Target, an IS3 family transposase from Treponema (possibly a single domain of it): MLNREFVATTFLSKLVTDISYFKVKDGWLYLSPILDLYNREIVAYACSRHVDAKLAVDTVTHRAEKYSLEGVLLHSDQGGTYTSHAYREKLTELGMIQSMSRRGNCWDNACIENFFGTIKCESGYYDTLENGLLTYKQMEELIGKYIEFFNNERIQKKLGWKSPVDFRTQVA

Starting binder, a 116-residue nanobody: EVQLVESGGGQVETGGSLRLSCQASGSTFSVRPIAWFRQRPGKEREFVATISRSGIFITYGSSVKGRFTISRDNAKSTVYLQMNSLKPEDTAVYYCYALRRGRESWGQGTQVTVSS

Computed backbone of the complex, before any changes:
Amino acid sequence: MLNREFVATTFLSKLVTDISYFKVKDGWLYLSPILDLYNREIVAYACSRHVDAKLAVDTVTHRAEKYSLEGVLLHSDQGGTYTSHAYREKLTELGMIQSMSRRGNCWDNACIENFFGTIKCESGYYDTLENGLLTYKQMEELIGKYIEFFNNERIQKKLGWKSPVDFRTQVA
Amino acid sequence: EVQLVESGGGQVETGGSLRLSCQASGSTFSVRPIAWFRQRPGKEREFVATISRSGIFITYGSSVKGRFTISRDNAKSTVYLQMNSLKPEDTAVYYCYALRRGRESWGQGTQVTVSS
Repeated sequence: MLNREFVATTFLSKLVTDISYFKVKDGWLYLSPILDLYNREIVAYACSRHVDAKLAVDTVTHRAEKYSLEGVLLHSDQGGTYTSHAYREKLTELGMIQSMSRRGNCWDNACIENFFGTIKCESGYYDTLENGLLTYKQMEELIGKYIEFFNNERIQKKLGWKSPVDFRTQVA
Repeated sequence: EVQLVESGGGQVETGGSLRLSCQASGSTFSVRPIAWFRQRPGKEREFVATISRSGIFITYGSSVKGRFTISRDNAKSTVYLQMNSLKPEDTAVYYCYALRRGRESWGQGTQVTVSS
């Protein structure tokens, strides 16, 4: 059975979020992106040295500063970050619809997991593990450059060999 | 509108090398990423490699990773595909591709033939 819950037909209607980590010189960088299921675009992200509710709240806040998110579905796993009072309260304040994976069911997040794999392979992150770790600030800068490339330049077969931004802007 | 012209195709023995060029005409070459695709006999076009407009980010198709290298020279408005360790399966027409404001631009293609 195809999972129709993760098929979006319009931009900014169904979003997914998760957190991944990157090794840096003095510890870890945690990346919290929000991915739009319509065109696979990263519509917001935040980085932090800490995995906590603040990271997730900051991420959604960054997007809400630019556009209304009322009625927009935001999907995550059942991690402690996404079950926190602060996160749930923020989504309610913004009028968003919270969705979470069923316990023990991880394929609901496949699109964002693919993004984490892609950024790690293509940004040169794995080379830094072999050849010398980046500082937190250097890694943050690399992530930002990669997300700009991913959204605006990286063509994808699923998008008819268009970038995420080109895919959504081609419609008259 | 950008026009793309491929060159450098030809016949080569298995294990050999070729270097393809994609020259762009028009004012927008350095603004856009460029990709290589190929079409093997009887098959649909398949992705080979892409390079960002700055040259910093590169992606390869799984069948060519490790054997092909994509690069660009923005001063010459040219993208290159260095193809090493060529196999008969690499026989195809090779196309360069650019997307501009939602419109696809394809070159006319250059034939690569790899003999046994």

The target site combined helical residues, including Glu122, Phe149, Glu153 and Asp166, with the loop residues Arg154, Ile155, Trp161 and Lys162. Numbering is sequential along each chain, not by an antibody scheme. The nanobody approached with all three CDR loops, while its framework residues Phe37 and Phe47 lay against the target's Ile155 and Trp161. All structures and binding effects here were computed and would need confirming by experiment.

Trial 1 made Thr59→Tyr/Tyr97→Ser in the starting nanobody. Thr59, in CDR2, had hydrogen-bonded to the target's Glu122; Tyr97, in CDR3, had touched target Ile155 and bonded to the Trp161 backbone. Predicted binding was about the same, so the starting design remained the current lead. Tyr59 rested on target Glu122 and Arg154, while Ser97 made no lasting contact. Binder Leu99 traded target Lys162 and Asp166 for Ile155, and binder Glu104 lost its salt bridge to Lys162. Gains and losses may have cancelled.

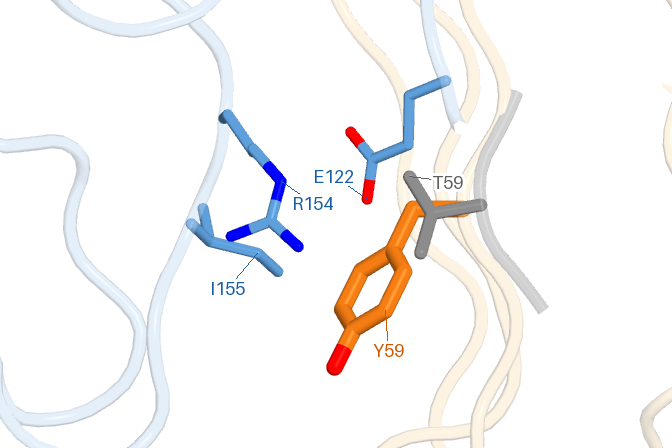
Thr59→Tyr with target Glu122, Arg154 and Ile155, showing the old side chain in gray, the new one in orange and target residues in blue. Each close-up shows one of several predicted models, with close polar atoms joined by dashes; the text goes by what most predictions agree on, which may be fewer bonds.

Trial 2 tested Ile56→Leu at a CDR2 position with no steady hold on the target. By the model, the variant was about as likely to bind as the current lead. Leu56 only grazed the target's Lys145, probably too lightly to matter.

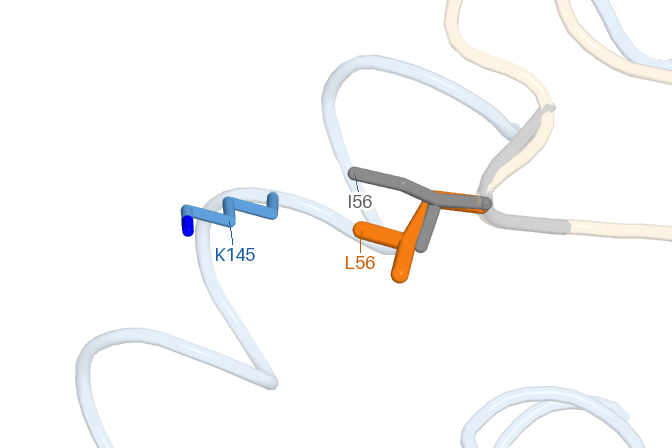
Ile56→Leu beside target Lys145.

Trial 3 combined Phe57→Leu/Leu99→Phe. In CDR2, Phe57 had nestled among the target's Ser123, Leu142, Lys145, Tyr146 and Phe149; in CDR3, Leu99 had leaned on target Lys162 and Asp166. The variant was predicted to bind far worse. It could not be placed reliably on the target, leaving no new contacts to read. Leucine may have filled the ring's space poorly, or Phe99 may have been too bulky.

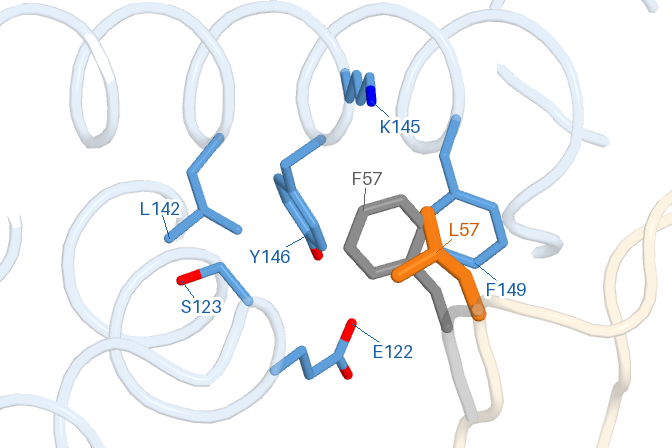
Phe57→Leu among target Ser123, Leu142, Lys145, Tyr146 and Phe149.

Trial 4 introduced Val31→Ile in CDR1, where the valine made no persistent target contact. This was expected neither to help nor to hurt. Isoleucine also stayed clear, so its extra carbon apparently had nothing to bury against.

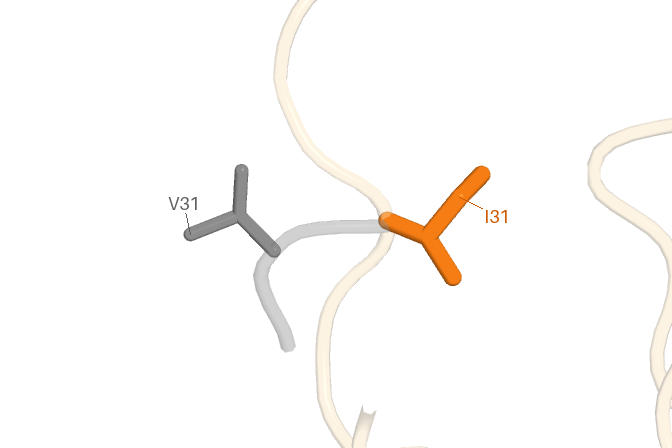
Val31→Ile, with no target residue near enough to draw.

Trial 5 was Arg53→Gly in CDR2. The arginine had held the target's Glu153 through packing, a salt bridge and a hydrogen bond from its own backbone. The modelled interface deteriorated. Gly53 kept just the backbone bond, suggesting that the side chain's charge and surface had been useful in this setting.

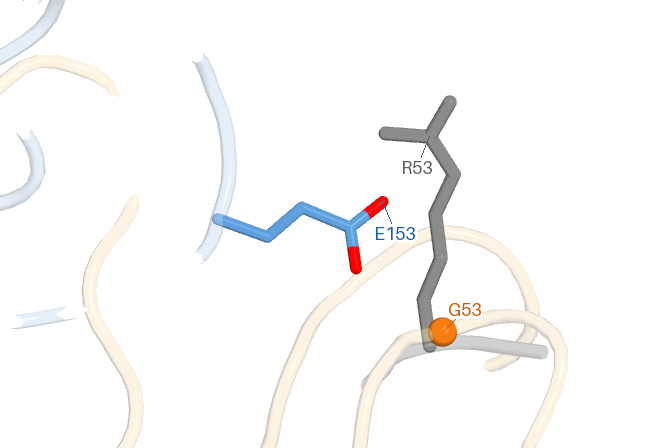
Arg53→Gly next to target Glu153.

Trial 6 paired Arg53→Lys/Phe57→Leu, changing the binder's salt-bridge partner for target Glu153 and its ring beside target Tyr146 and Phe149. The result was a much poorer predicted binder, with no dependable docked position. Lysine preserves the positive charge, and Leu57 had also featured in trial 3, so suspicion fell on the missing ring, although that change was not isolated.

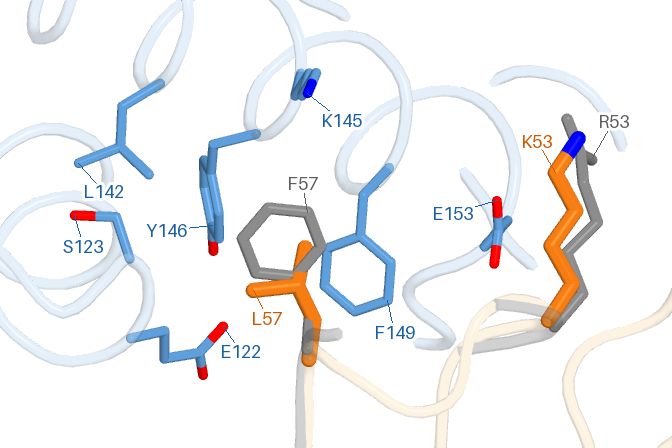
Arg53→Lys/Phe57→Leu with target Glu153 and the patch around Tyr146 and Phe149.

Trial 7 tried Leu99→Met, where the binder's leucine lay on target Lys162 and Asp166. The modelled interface held level. Methionine met the same residues, as might be expected of a similarly sized nonpolar side chain.

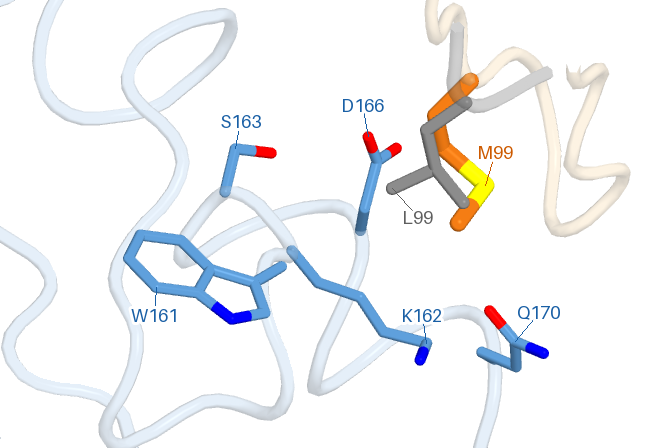
Leu99→Met near target Trp161, Lys162 and Asp166.

Trial 8 made Ile58→Ala in CDR2, shortening a side chain that had no stable target contact. The variant was predicted to bind better and became the current lead. Ala58 merely brushed the target's Glu122, but binder Arg53 gained a salt bridge to target Glu148, and binder Thr59 a hydrogen bond to target Arg154. The benefit was probably indirect, with reduced bulk letting CDR2 settle differently.

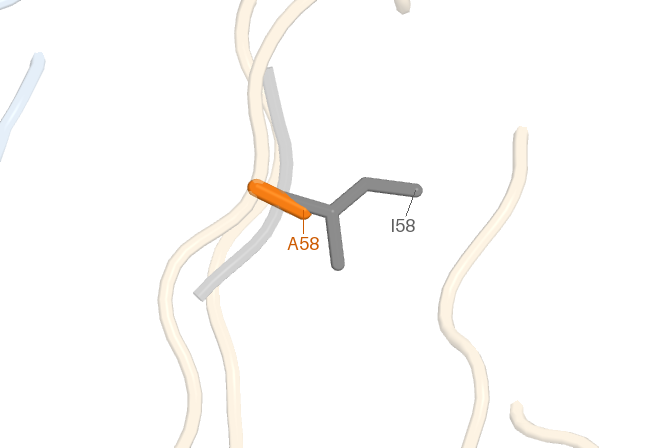
Ile58→Ala, with no target residue within drawing range.

Trial 9 added Arg53→Gly/Leu99→Pro to that design. Arg53 had been bridging to target Glu148 and Glu153, and Leu99 touching target Lys162 and Asp166. The modelled interface improved, and both mutations were carried forward. Gly53 retained the backbone bond to Glu153, Pro99 sat against target Ile155, and binder Thr59 lost its bond to Arg154. Since Gly53 alone had been unfavorable, proline was the likelier source of the gain, perhaps by stiffening CDR3 beside a nonpolar partner. However, Ala58 was now present too and could have altered the glycine's effect.

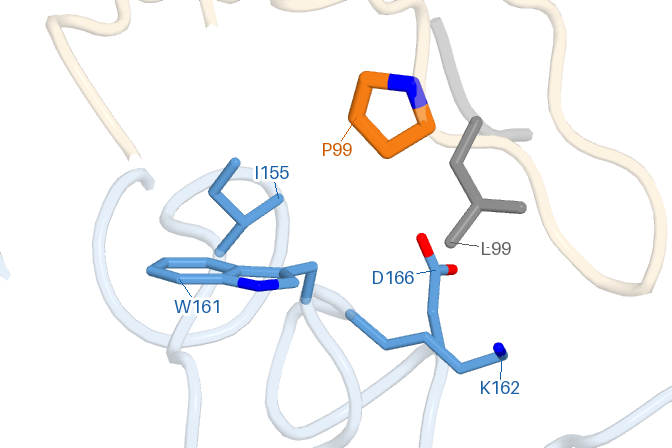
Leu99→Pro with target Ile155, Trp161, Lys162 and Asp166.

Trial 10 examined Ser52→Thr/Pro99→Val. Ser52, in CDR2, had contacted the target's Phe149, and Pro99 its Ile155. By the model, this variant was far less likely to bind than the current lead. No trustworthy complex emerged. Both new side chains branch close to the backbone, so crowding at Phe149 or a reshaped CDR3 could have been responsible.

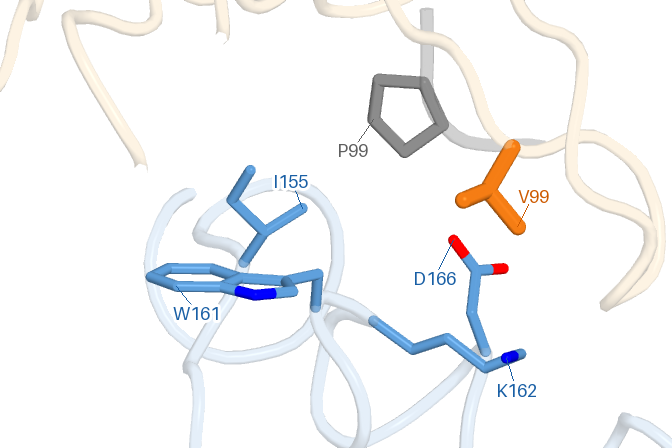
Pro99→Val near target Ile155, Trp161, Lys162 and Asp166.

Trial 11 brought in Gly53→Phe/Phe57→Thr. The glycine had made its backbone bond to target Glu153, and Phe57 had occupied the patch around target Tyr146 and Phe149. The pair was expected to hurt severely. Its placement on the target was too uncertain to interpret. A small polar threonine would cover little of that patch, though a bulky ring beside the acidic Glu153 may also have interfered.

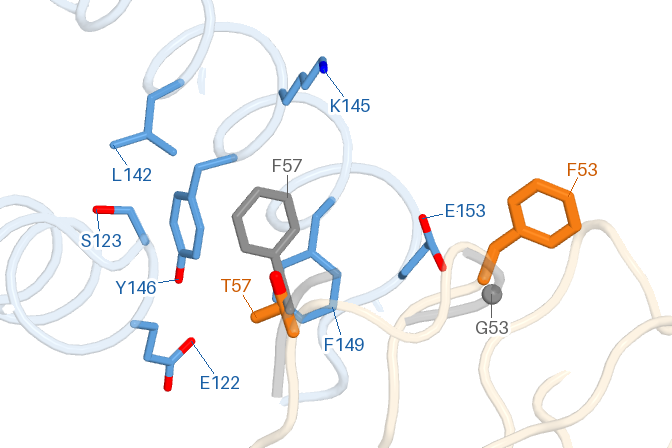
Gly53→Phe/Phe57→Thr with target Glu153, Leu142, Tyr146 and Phe149.

Trial 12 tested Arg32→Gln/Ser52→Ala. Arg32, in CDR1, had no regular target partner, while Ser52 lay on the target's Phe149. This was a better predicted binder and became the current lead. Gln32 stayed off the target, and Ala52 kept the Phe149 contact. Binder Thr59 recovered its bond to target Arg154, and Arg101 in CDR3 settled on target Thr169 and bonded to its backbone; binder Tyr97 let go of Ile155 and Trp161. A methyl group plausibly suits an aromatic neighbor better than a hydroxyl-bearing side chain, but Gln32 might equally have contributed by shifting the loops.

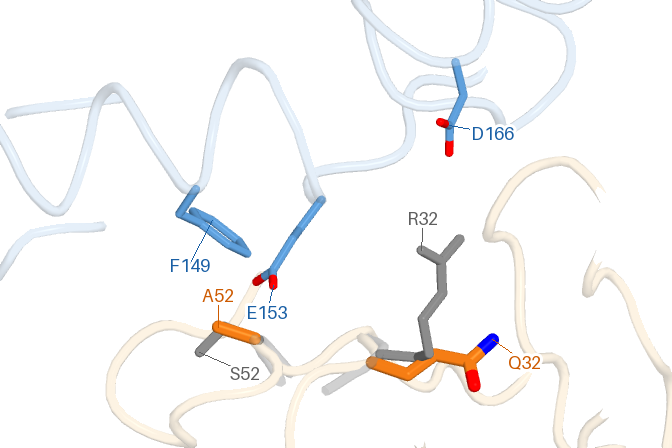
Arg32→Gln/Ser52→Ala with target Phe149, Glu153 and Asp166.

Trial 13 was Arg101→Asn. The binder's arginine had stretched across target Asp166, Thr169 and Gln170, bonding to the Thr169 backbone. Predicted binding hardly moved, and the current lead was kept. Asn101 hydrogen-bonded to Thr169, and binder Tyr97 regained target Ile155. A shorter, neutral polar residue seemed sufficient here.

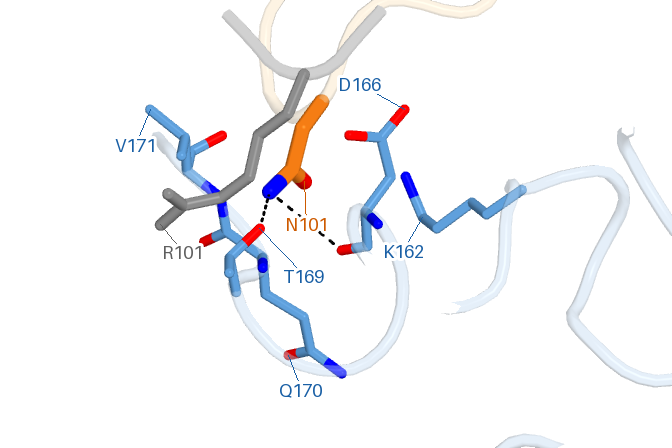
Arg101→Asn beside target Asp166, Thr169 and Gln170.

Trial 14 applied Ala52→Ser/Pro99→Leu, restoring the starting residues where the binder touched target Phe149 and Ile155, respectively. The variant was predicted to bind worse. Ser52 still met Phe149, but Leu99 turned to target Asp166, and binder Arg101 lost its hold on Asp166 and Thr169. Leucine may have displaced Arg101, although a cost from the serine could not be excluded.

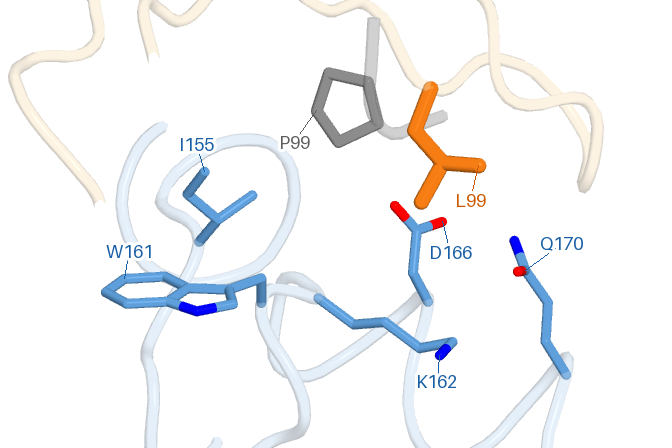
Pro99→Leu with target Ile155, Trp161, Lys162 and Asp166.

Trial 15 joined Val31→Ile/Arg101→Asn. In the current lead, Val31 just skimmed the target's Glu153, and Arg101 covered target Asp166, Thr169 and Gln170. The modelled interface neither improved nor deteriorated appreciably. Ile31 had no steady partner, while Asn101 touched Asp166 and Gln170 and bonded to the Thr169 backbone, again suggesting that positive charge was dispensable there.

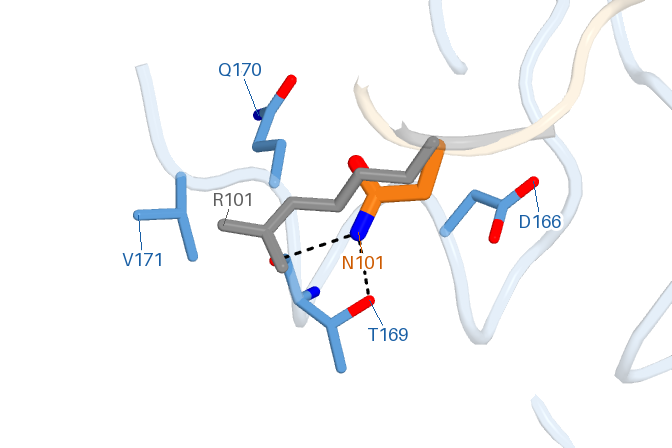
Arg101→Asn against target Asp166, Thr169 and Gln170.

Trial 16 made Val31→Ile alone, replacing the valine that lightly touched target Glu153. The variant was predicted to bind about as well as the current lead. Ile31 made no lasting contact. Binder Arg101 lost its bond to the target's Thr169 backbone and binder Glu104 its bridge to target Lys162, hinting that these polar links counted for little.

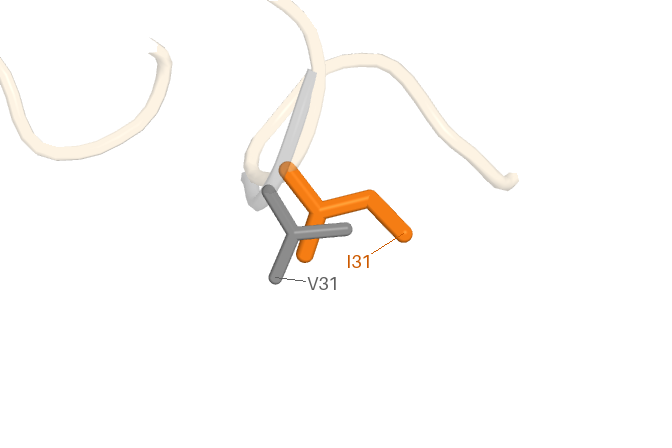
Val31→Ile, with no target residue close enough to show.

Trial 17 combined Pro33→Ser/Pro99→Leu. Pro33, in CDR1, had rested on the target's Glu153, and Pro99 on its Ile155. The model made this variant less likely to bind. Ser33 added a bond to the Glu153 backbone, Leu99 returned to target Lys162 and Asp166, and binder Tyr97 recovered Ile155 and Trp161. Binder Thr59 lost its bond to target Arg154, and binder Arg101 exchanged its Asp166 packing and Thr169 bond for a backbone bond to Asp166. The contacts alone did not explain the decline, but removing prolines may have loosened the loops, and Leu99 was shared with trial 14.

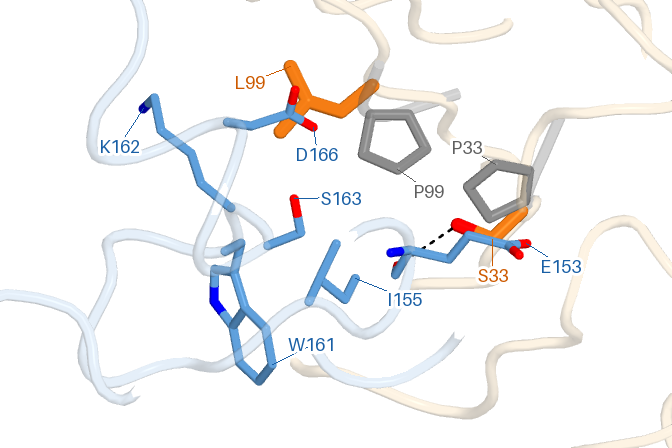
Pro33→Ser/Pro99→Leu with target Glu153, Ile155, Lys162 and Asp166.

The best design overall came from trial 12 and carried Arg32→Gln/Ser52→Ala/Arg53→Gly/Ile58→Ala/Leu99→Pro. It was a far better predicted binder than the starting nanobody, with a confidently modelled interface.

Its sequence: EVQLVESGGGQVETGGSLRLSCQASGSTFSVQPIAWFRQRPGKEREFVATIAGSGIFATYGSSVKGRFTISRDNAKSTVYLQMNSLKPEDTAVYYCYAPRRGRESWGQGTQVTVSS

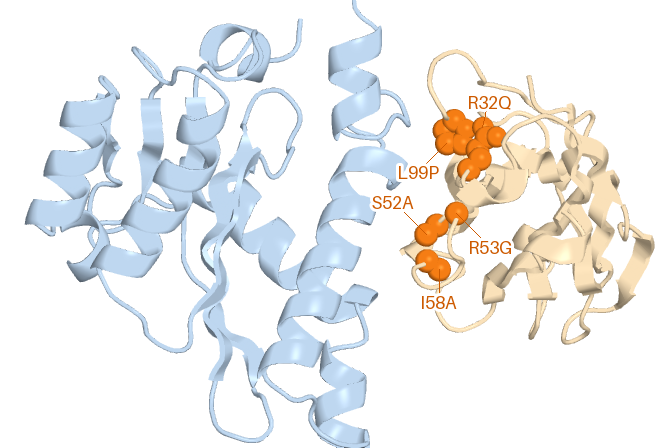
The whole final complex, with the target pale blue, the binder pale orange and side chains that differ from the start as orange spheres.

Against this target, the predictions favored an aromatic ring at binder position 57, set among target Leu142, Tyr146 and Phe149. Every variant lacking it fared far worse, though each had a second mutation. Binder Phe37 and Phe47, never varied, covered target Ile155 and Trp161, and the favored designs placed Pro99 against Ile155 as well. Around the ring, the best design used small residues: Ala52 against target Phe149, Ala58 for an apparently indirect benefit, and Gly53 with a backbone bond to target Glu153, next to binder Pro33.

The polar contacts appeared more forgiving. Binder Thr59 bonded to target Glu122 and Arg154, either arginine or asparagine at binder position 101 served near target Thr169, and modest changes at binder positions 31 and 56 made little difference. The predictions argued against shrinking Phe57, removing Arg53 from the starting design without other changes, and combinations that replaced Pro99 with leucine or valine once it was in place.